# Mutational analysis of a nanobody against a Gemmiger HPr protein

The target was the PTS HPr component phosphorylation site protein from Gemmiger, possibly a single domain of it.

Target sequence: MVAHLLTASRAPGSTLDTGAEDAADCVRLFWRSFIMVKQVKVSNFTEVKGIVSAAAKCYNDVGVHDMKGSIADAKSILGMMSLDYSHPVKIVCEDERDLNSVVNAIKQ

Starting nanobody, numbered sequentially along the chain: QVQLVESGGGLVQAGGSLRLSCAASGSSLFILGEGWYRQAPGKQRELVAAILRSGRTEYADSVKGRFTLSRDNAKNTVYLQMNSLKPEDTAVYYCNVFQYGDYWGQGTQVTVSS

Modelled complex:
């Protein structure tokens, strides 16, 4: 979702027109100071279950965003089953330790 | 999909107060962060204040001590209390959520007269 703020910038046909893109980048960079994001490829249902299991152990809430803009609570298997996994998804969390524990659950 | 409705703008004299509301609704509400941004004529959109799902808040230096965010989780609504308003606070105020990044409502106009 943070990437959508960048794509909303005006993109004229000149490379010298970076000022408008800089404004969109400032909004996106603001959120990066507070919310940690990792992009992961989820290949099978076992990995989906691993994410849900790991997220359930986290103190902080964990979100997952697919490429189409759908969002799921990583603690909800029903929500996670609704996402499009044909492209990598973004796992998001306020806390880096909790984020890493979820990401590491699918690394084997 | 989240729907955001901004309200509470208006005309107020300098030194006055307004409370803006950003009400979120939708079939699958999971919001990690919400923010208020403002844009004055001829200027770039700028952060005013933000609140995270944990309750952590952040404010632009120009509004610290005058503006306060609060969140009503039961109503999925974030409030921006604006006190000691100045003419330079005149702008259109927009609510934005992190997870639906490029979604912006119509905004609510705040005009502070001397």
């Amino acid at each position: 979702m943070v990437a959508h703020l960048l794509t909303a910038s005006r993109a004229p046909g000149s490379t010298l027109d970076t000022g408008a893109e800089d404004a969109a980048d400032c909004v996106r960079l603001f959120w990066r100071s507070f919310i940690m994001v990792k992009q992961v490829k989820v290949s099978n249902f076992t990995e989906v279950k691993g994410i849900v299991s790991a997220a359930a152990k986290c103190y902080n809430d964990v979100g997952v965003h697919d490429m189409k803009g759908s969002i799921a609570d990583a603690k909800s298997i029903l929500g996670m089953m609704s996402l499009d996994y044909s492209h990598p998804v973004k796992i998001v969390c306020e806390d880096e330790r909790d984020l890493n524990s979820v990401v590491n659950a699918i690394k084997q | 999909q989240v729907q955001l409705v901004e309200s509470g703008g208006g005309l107020v004299q300098a030194g006055g107060s307004l409370r803006l509301s950003c009400a979120a609704s939708g079939s699958s509400l999971f919001i990690l962060g919400e923010g208020w941004y403002r844009q004055a004529p001829g200027k770039q959109r700028e952060l005013v204040a933000a609140i995270l799902r944990s309750g952590r808040t952040e404010y632009a230096d120009s509004v610290k001590g005058r503006f306060t965010l609060s969140r009503d989780n039961a109503k999925n609504t974030v409030y921006l209390q604006m006190n000691s308003l100045k003419p330079e606070d005149t702008a259109v105020y927009y609510c934005n959520v992190f997870q639906y990044g490029d979604y912006w409502g119509q905004g609510t106009q705040v005009t502070v007269s001397s």

All structures were generated computationally, and all binding effects were predicted from those models rather than measured.

## 1. Glu34→Met + Tyr100→Leu

Introducing Glu34→Met + Tyr100→Leu into the binder sharply lowered its predicted affinity. Both residues had been peripheral, with Glu34 in CDR1 grazing target Trp31 and Tyr100 in CDR3 grazing target Met1. The mutant could not be placed reliably on the target, a loss these faint contacts did not explain. The starting nanobody remained the working design.

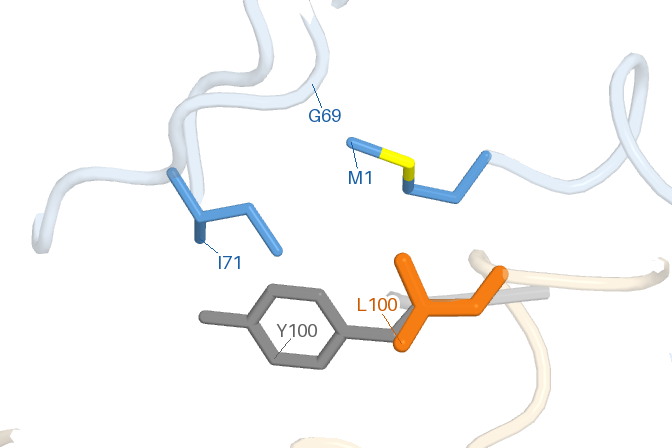
Tyr100→Leu laid onto the earlier pose near target Met1, Gly69 and Ile71, with the old side chain gray, the new one orange and target residues blue. In every panel, a dashed line is a polar contact in that particular model; the discussion ignores those that don't recur across predictions.

## 2. Gly33→Tyr + Ser54→Tyr

Gly33→Tyr + Ser54→Tyr gave a much looser predicted binder than the working design, with no dependable binding mode. Gly33 in CDR1 had lightly touched target Trp31 and Ile35, while Ser54 in CDR2 had hydrogen-bonded to target Glu94, partly through the backbone. Large rings in place of these small residues may have crowded the interface or broken those bonds.

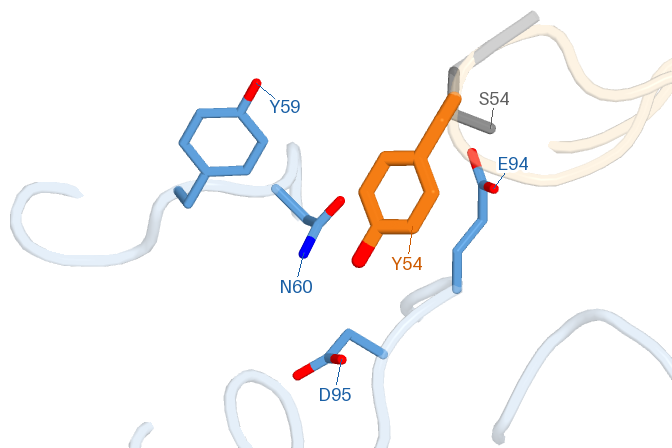
Ser54→Tyr laid onto the earlier pose, with target Tyr59, Asn60, Glu94 and Asp95.

## 3. Phe30→Thr + Asn96→Lys

Taken together, Phe30→Thr + Asn96→Lys appeared to disfavor binding strongly, and the modelled orientation became uncertain. Phe30 in CDR1 had lain against target Asp61, Val62, Gly63, Ile71 and Asp73. Threonine was probably too small to cover this patch, where the absence of a side chain at Gly63 leaves room for a ring. Replacing CDR3 Asn96, at the edge of target Trp31, with a long charged residue may also have contributed.

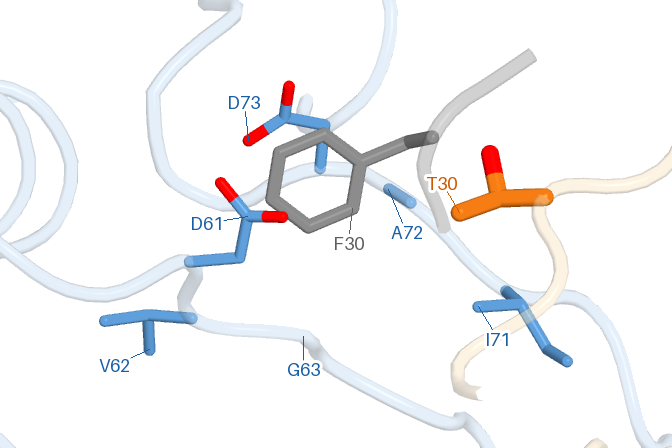
Phe30→Thr with target Asp61, Val62, Gly63, Ile71, Ala72 and Asp73.

## 4. Ser54→Tyr + Gln99→Ser

Introducing Ser54→Tyr + Gln99→Ser greatly reduced predicted affinity and left no credible complex. Gln99 in CDR3 had only skimmed target Met1, His65 and Ile71. The change at Ser54, which had bonded to target Glu94, was therefore the likelier cause, although it was not tested alone.

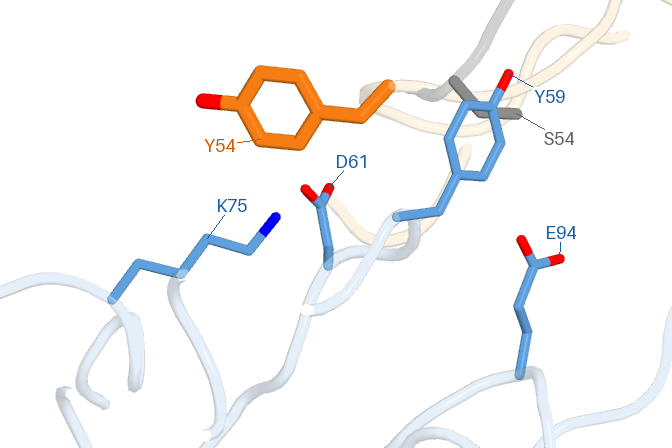
Ser54→Tyr with target Tyr59, Asp61, Lys75 and Glu94.

## 5. Phe30→Asn + Arg56→Asn

With Phe30→Asn + Arg56→Asn, the nanobody was expected to bind far more loosely than the working design, and its position was unresolved. Asparagine offered neither the flat surface that Phe30 had laid over target Gly63 and Ile71 nor the reach with which CDR2 Arg56 had met target Phe34. Either loss of packing could have mattered.

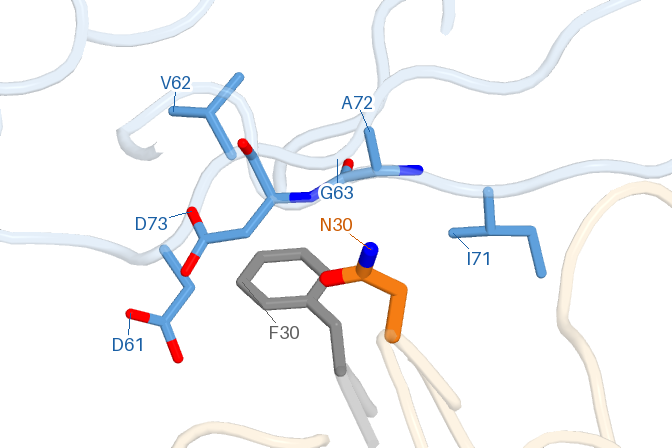
Phe30→Asn with target Asp61, Val62, Gly63, Ile71, Ala72 and Asp73.

## 6. Arg56→Tyr + Gln99→Phe

As a pair, Arg56→Tyr + Gln99→Phe appeared highly unfavorable for predicted binding. Arg56 had rested on target Phe34, and Gln99 had brushed target Met1, His65 and Ile71. Aromatic rings could in principle suit such neighbors, but no trustworthy complex emerged, and the earlier contacts gave no clear reason.

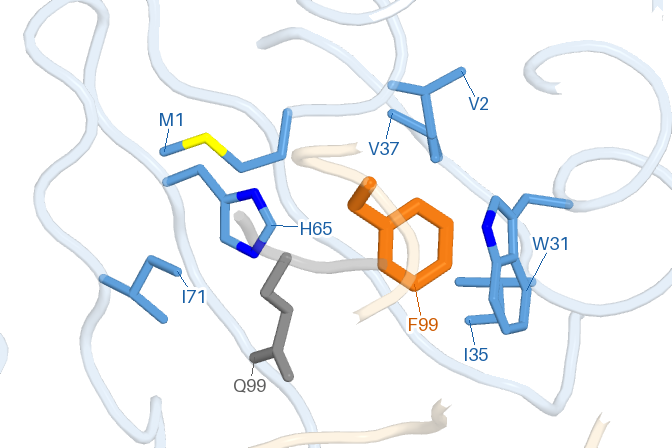
Gln99→Phe laid onto the earlier pose, with target Met1, Val2, Trp31, Ile35, Val37, His65 and Ile71.

## 7. Ser54→Tyr + Asp102→Tyr

Introducing Ser54→Tyr + Asp102→Tyr caused a large fall in predicted affinity, and the binding mode was again undefined. Asp102 in CDR3 had contacted target Leu5. Ser54→Tyr had now fared badly beside three different mutations, which suggested that its bulky ring could not reproduce the close hydrogen bonding of serine to target Glu94.

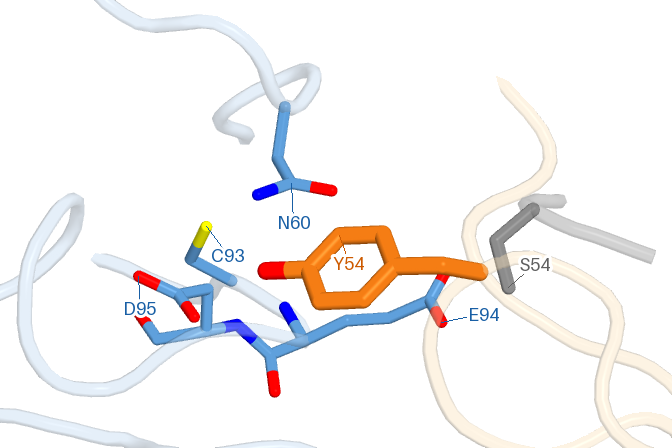
Ser54→Tyr laid onto the earlier pose, with target Asn60, Cys93, Glu94 and Asp95.

## 8. Ser28→Ala + Leu52→Tyr

The design carrying Ser28→Ala + Leu52→Tyr was computed to be a far looser binder than the working design and could not be positioned with confidence. Ser28 in CDR1 had made only marginal contact with target Ile71, whereas Leu52 in CDR2 had nestled among target Trp31, Phe34, Ile35 and Glu94. A longer, rigid tyrosine plausibly overfilled that largely hydrophobic site.

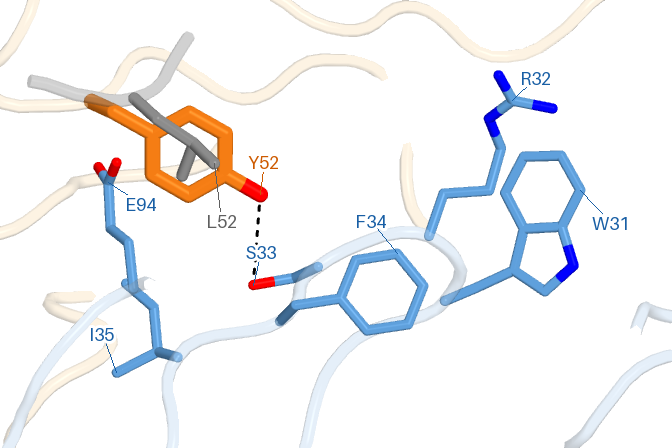
Leu52→Tyr with target Trp31, Arg32, Ser33, Phe34, Ile35 and Glu94.

## 9. Tyr100→Leu + Gly101→Glu

Taken together, Tyr100→Leu + Gly101→Glu appeared to favor predicted binding strongly, and this became the working design. Both CDR3 residues had previously just grazed target Met1. The nanobody shifted, and Leu100 settled against target His65 and Val92, a strand surface suited to a compact hydrophobic side chain. Binder Arg53 gained a backbone hydrogen bond to target Glu94, while binder Phe98 lost contact with target Val92.

Glu101 had no persistent target contact, though it may have altered the loop's shape. Tyr100→Leu had fared poorly in design 1, so its effect seemed to depend on context, and the gain could be assigned only to the pair.

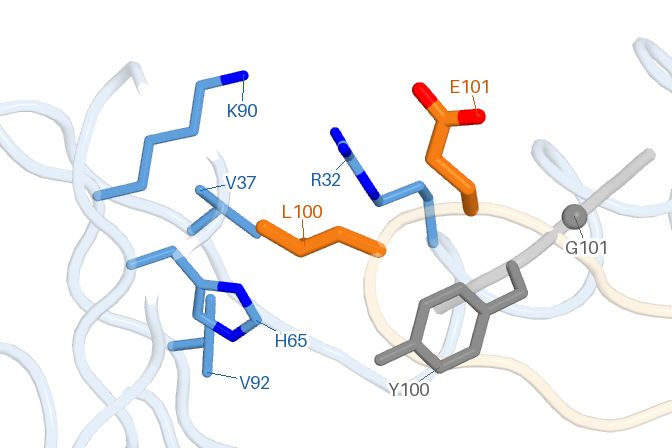
Tyr100→Leu + Gly101→Glu, with the old binder laid onto the new pose, near target Arg32, Val37, His65, Lys90 and Val92.

## 10. Ile51→Leu + Arg56→Tyr

Introducing Ile51→Leu + Arg56→Tyr into the new working design steeply lowered predicted affinity, leaving no reliable placement. In CDR2, Ile51 had been in slight contact with target Trp31, and Arg56 had lain against target Phe34. Altered branching at position 51 or a stiffer side chain at 56 might have disturbed the loop, but the contacts did not settle the cause.

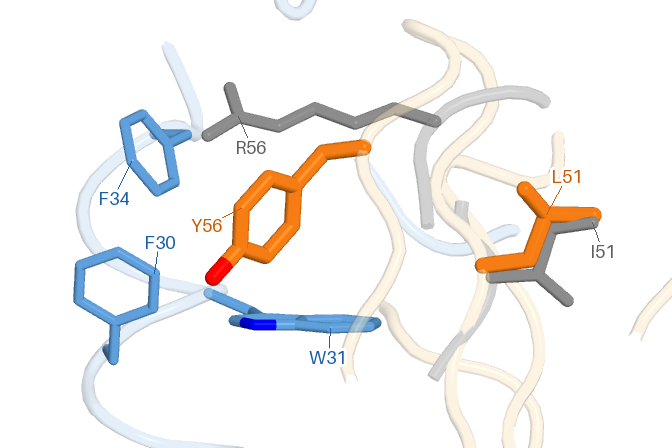
Ile51→Leu + Arg56→Tyr with target Phe30, Trp31 and Phe34.

## 11. Phe98→Tyr + Asp102→Ser

Phe98→Tyr + Asp102→Ser yielded a tighter predicted binder than the working design, and both CDR3 mutations were carried forward. The nanobody shifted again, with Tyr98 preserving the packing of Phe98 against target Trp31 and Ile35. Asp102 had by then been resting on target Val27, whereas Ser102 only brushed Val27 and target Trp31. Removing a charge from beside this hydrophobic helix face may have helped, but the two mutations were not separated.

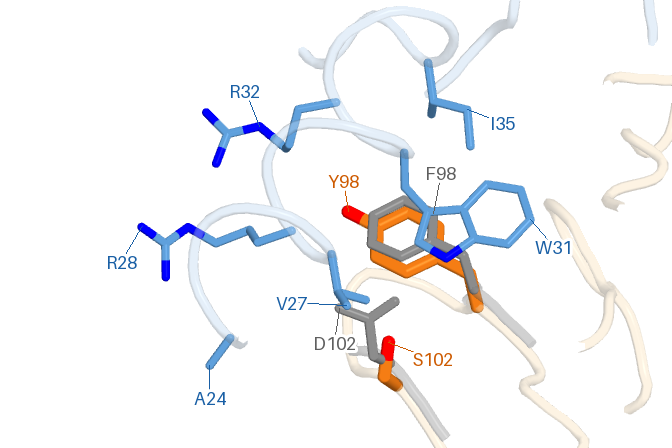
Phe98→Tyr + Asp102→Ser with target Ala24, Val27, Arg28, Trp31, Arg32 and Ile35.

## 12. Gly33→Ser + Arg53→Ser

In combination, Gly33→Ser + Arg53→Ser appeared very detrimental to predicted binding, and no convincing complex was obtained. Arg53 in CDR2 had packed and formed a salt bridge with target Asp61, besides its backbone hydrogen bond to target Glu94. Short, neutral serine could not supply that charge pairing. Adding a side chain at Gly33, next to target Trp31, may have imposed a further cost.

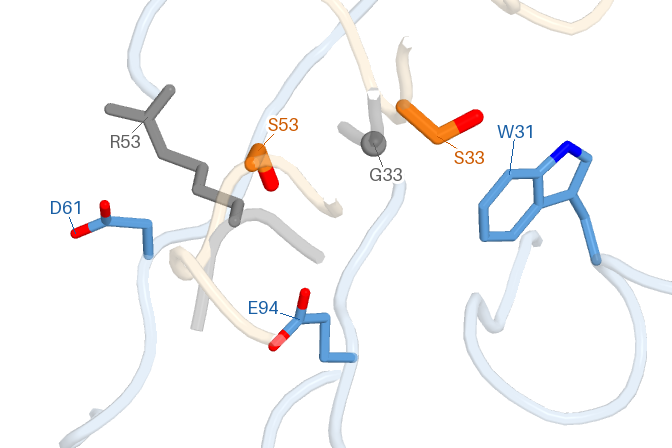
Gly33→Ser + Arg53→Ser with target Trp31, Asp61 and Glu94.

## 13. Ser28→Gly + Glu34→Trp

Introducing Ser28→Gly + Glu34→Trp left predicted affinity about the same, and the working design was kept. Binder residues 28 and 34 still made only glancing contact with target Ile71 and Trp31, respectively, while binder Ala50 lost its packing against Trp31. Even tryptophan found no substantial new contact, suggesting that position 34 contributed little directly. Its tolerance here also argued against simple crowding at this position in design 1.

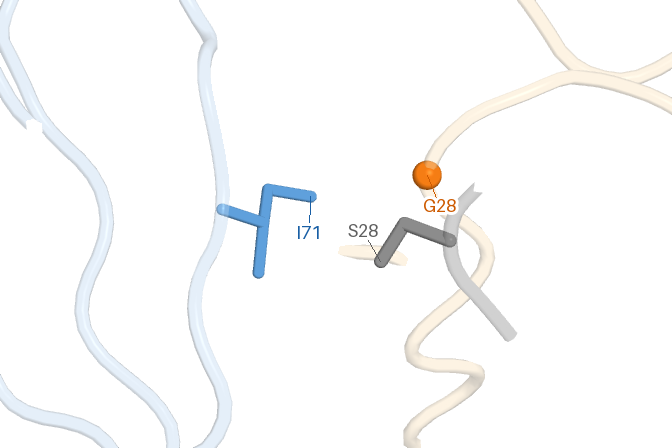
Ser28→Gly beside target Ile71.

## 14. Arg56→Tyr + Gln99→Arg

With Arg56→Tyr + Gln99→Arg, the nanobody was predicted to bind more loosely than the working design, and the pair was not retained. Tyr56 kept the contact with target Phe34, and Arg99 lay against target Ile71, as Gln99 had come to do. However, binder Leu52 lost its packing on target Ile35, which may account for the decline. Tyrosine could thus be accommodated at position 56, although none of the designs containing it improved.

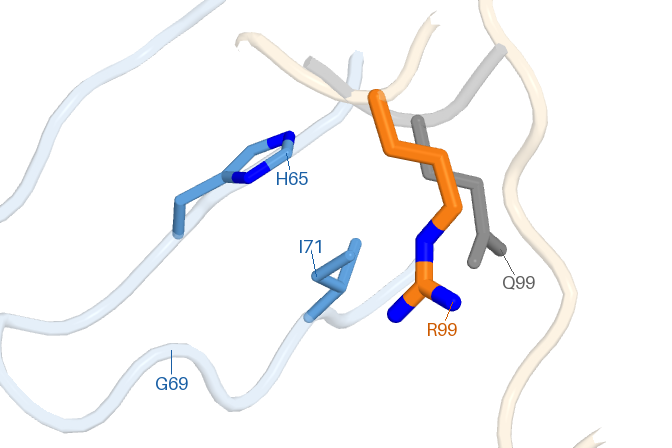
Gln99→Arg with target His65, Gly69 and Ile71.

## 15. Leu32→Phe + Tyr98→Val

Taken together, Leu32→Phe + Tyr98→Val appeared to disfavor predicted binding heavily. Phe32 in CDR1 kept the leucine's contacts with target Ile35 and Val92 and also reached target Gly63 and Cys93. Val98 still touched target Trp31 but no longer met Ile35. Binder Leu52 also lost Ile35, and binder Leu100 lost Val92. The larger residue at 32 may have displaced its neighbors while the smaller one at 98 left a gap, outweighing the added contacts.

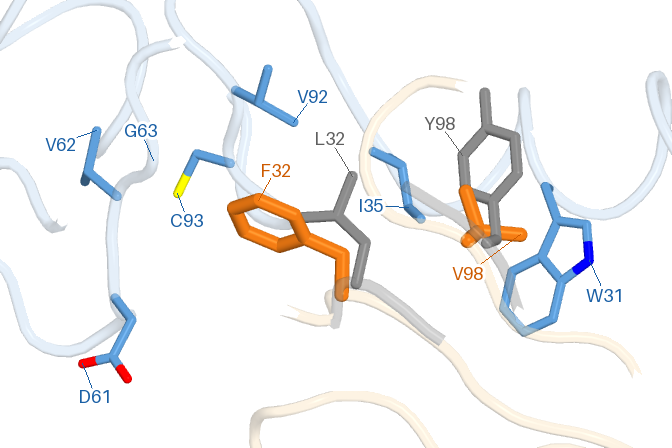
Leu32→Phe + Tyr98→Val with target Trp31, Ile35, Asp61, Val62, Gly63, Val92 and Cys93.

## 16. Leu32→Met + Gly33→Pro

Introducing Leu32→Met + Gly33→Pro greatly weakened predicted affinity, and the model gave no secure orientation. Leu32 had fitted against target Ile35 and Val92, with Gly33 just reaching target Trp31. Proline restricts the backbone and removes an amide hydrogen, so it may have distorted CDR1, while flexible methionine may have fitted less snugly than leucine.

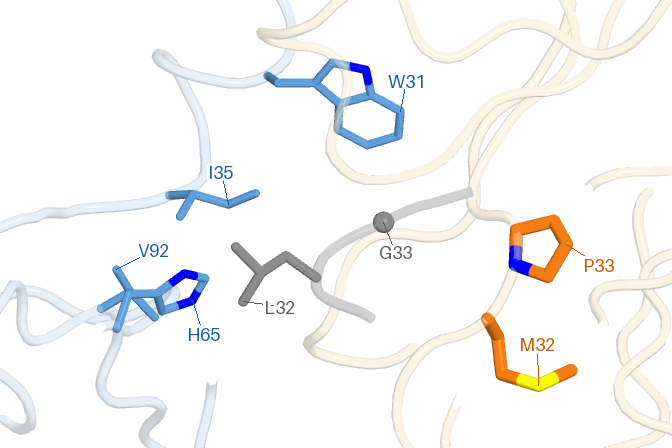
Leu32→Met + Gly33→Pro laid onto the earlier pose, with target Trp31, Ile35, His65 and Val92.

## Final design and target preferences

Design 11 was the best overall. It carried Phe98→Tyr + Tyr100→Leu + Gly101→Glu + Asp102→Ser, all in CDR3, and was predicted to bind far better than the starting nanobody, with a confidently modelled interface.

Final sequence: QVQLVESGGGLVQAGGSLRLSCAASGSSLFILGEGWYRQAPGKQRELVAAILRSGRTEYADSVKGRFTLSRDNAKNTVYLQMNSLKPEDTAVYYCNVYQLESYWGQGTQVTVSS

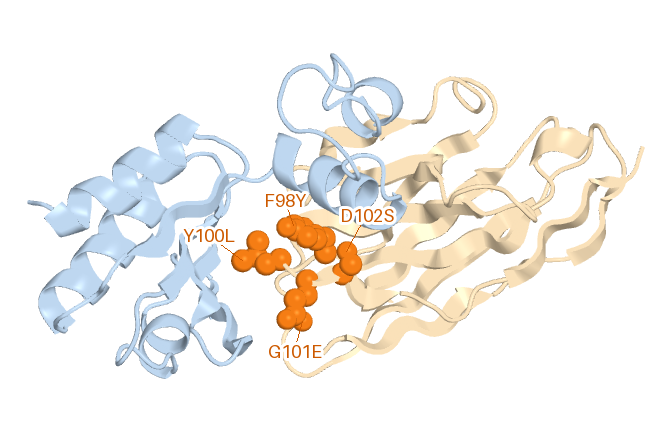
The final complex, with the target pale blue, the binder pale orange and side chains that differ from the start as orange spheres.

The predictions favored close hydrophobic packing around the target helix bearing Val27, Phe30, Trp31 and Phe34, and on the adjoining Ile35. The binder supplied this through Leu52 and an aromatic residue at 98, supported by Ala50, Arg56, Glu58 and framework Tyr37, Leu47 and Trp104. Binder Asn96 added a hydrogen bond to target Trp31.

On the target's strands, the models favored a binder phenylalanine at 30 over Gly63 and Ile71, a leucine at 32 between Val92 and the loop residue Ile35, and a leucine at 100 against His65, Lys90 and Val92. The acidic target loop residues were served by binder Arg53, paired with Asp61, and a small hydrogen-bonding Ser54 at Glu94.

Because mutations came in pairs, individual preferences remained inferences. With that caveat, the predictions favored keeping binder Gly33 and avoiding small polar residues at 30 or 53, bulky rings at 32, 52 or 54, and a shortened side chain at 98. The gains came from remodelling CDR3, with a small neutral residue at 102, while leaving CDR1 and CDR2 intact.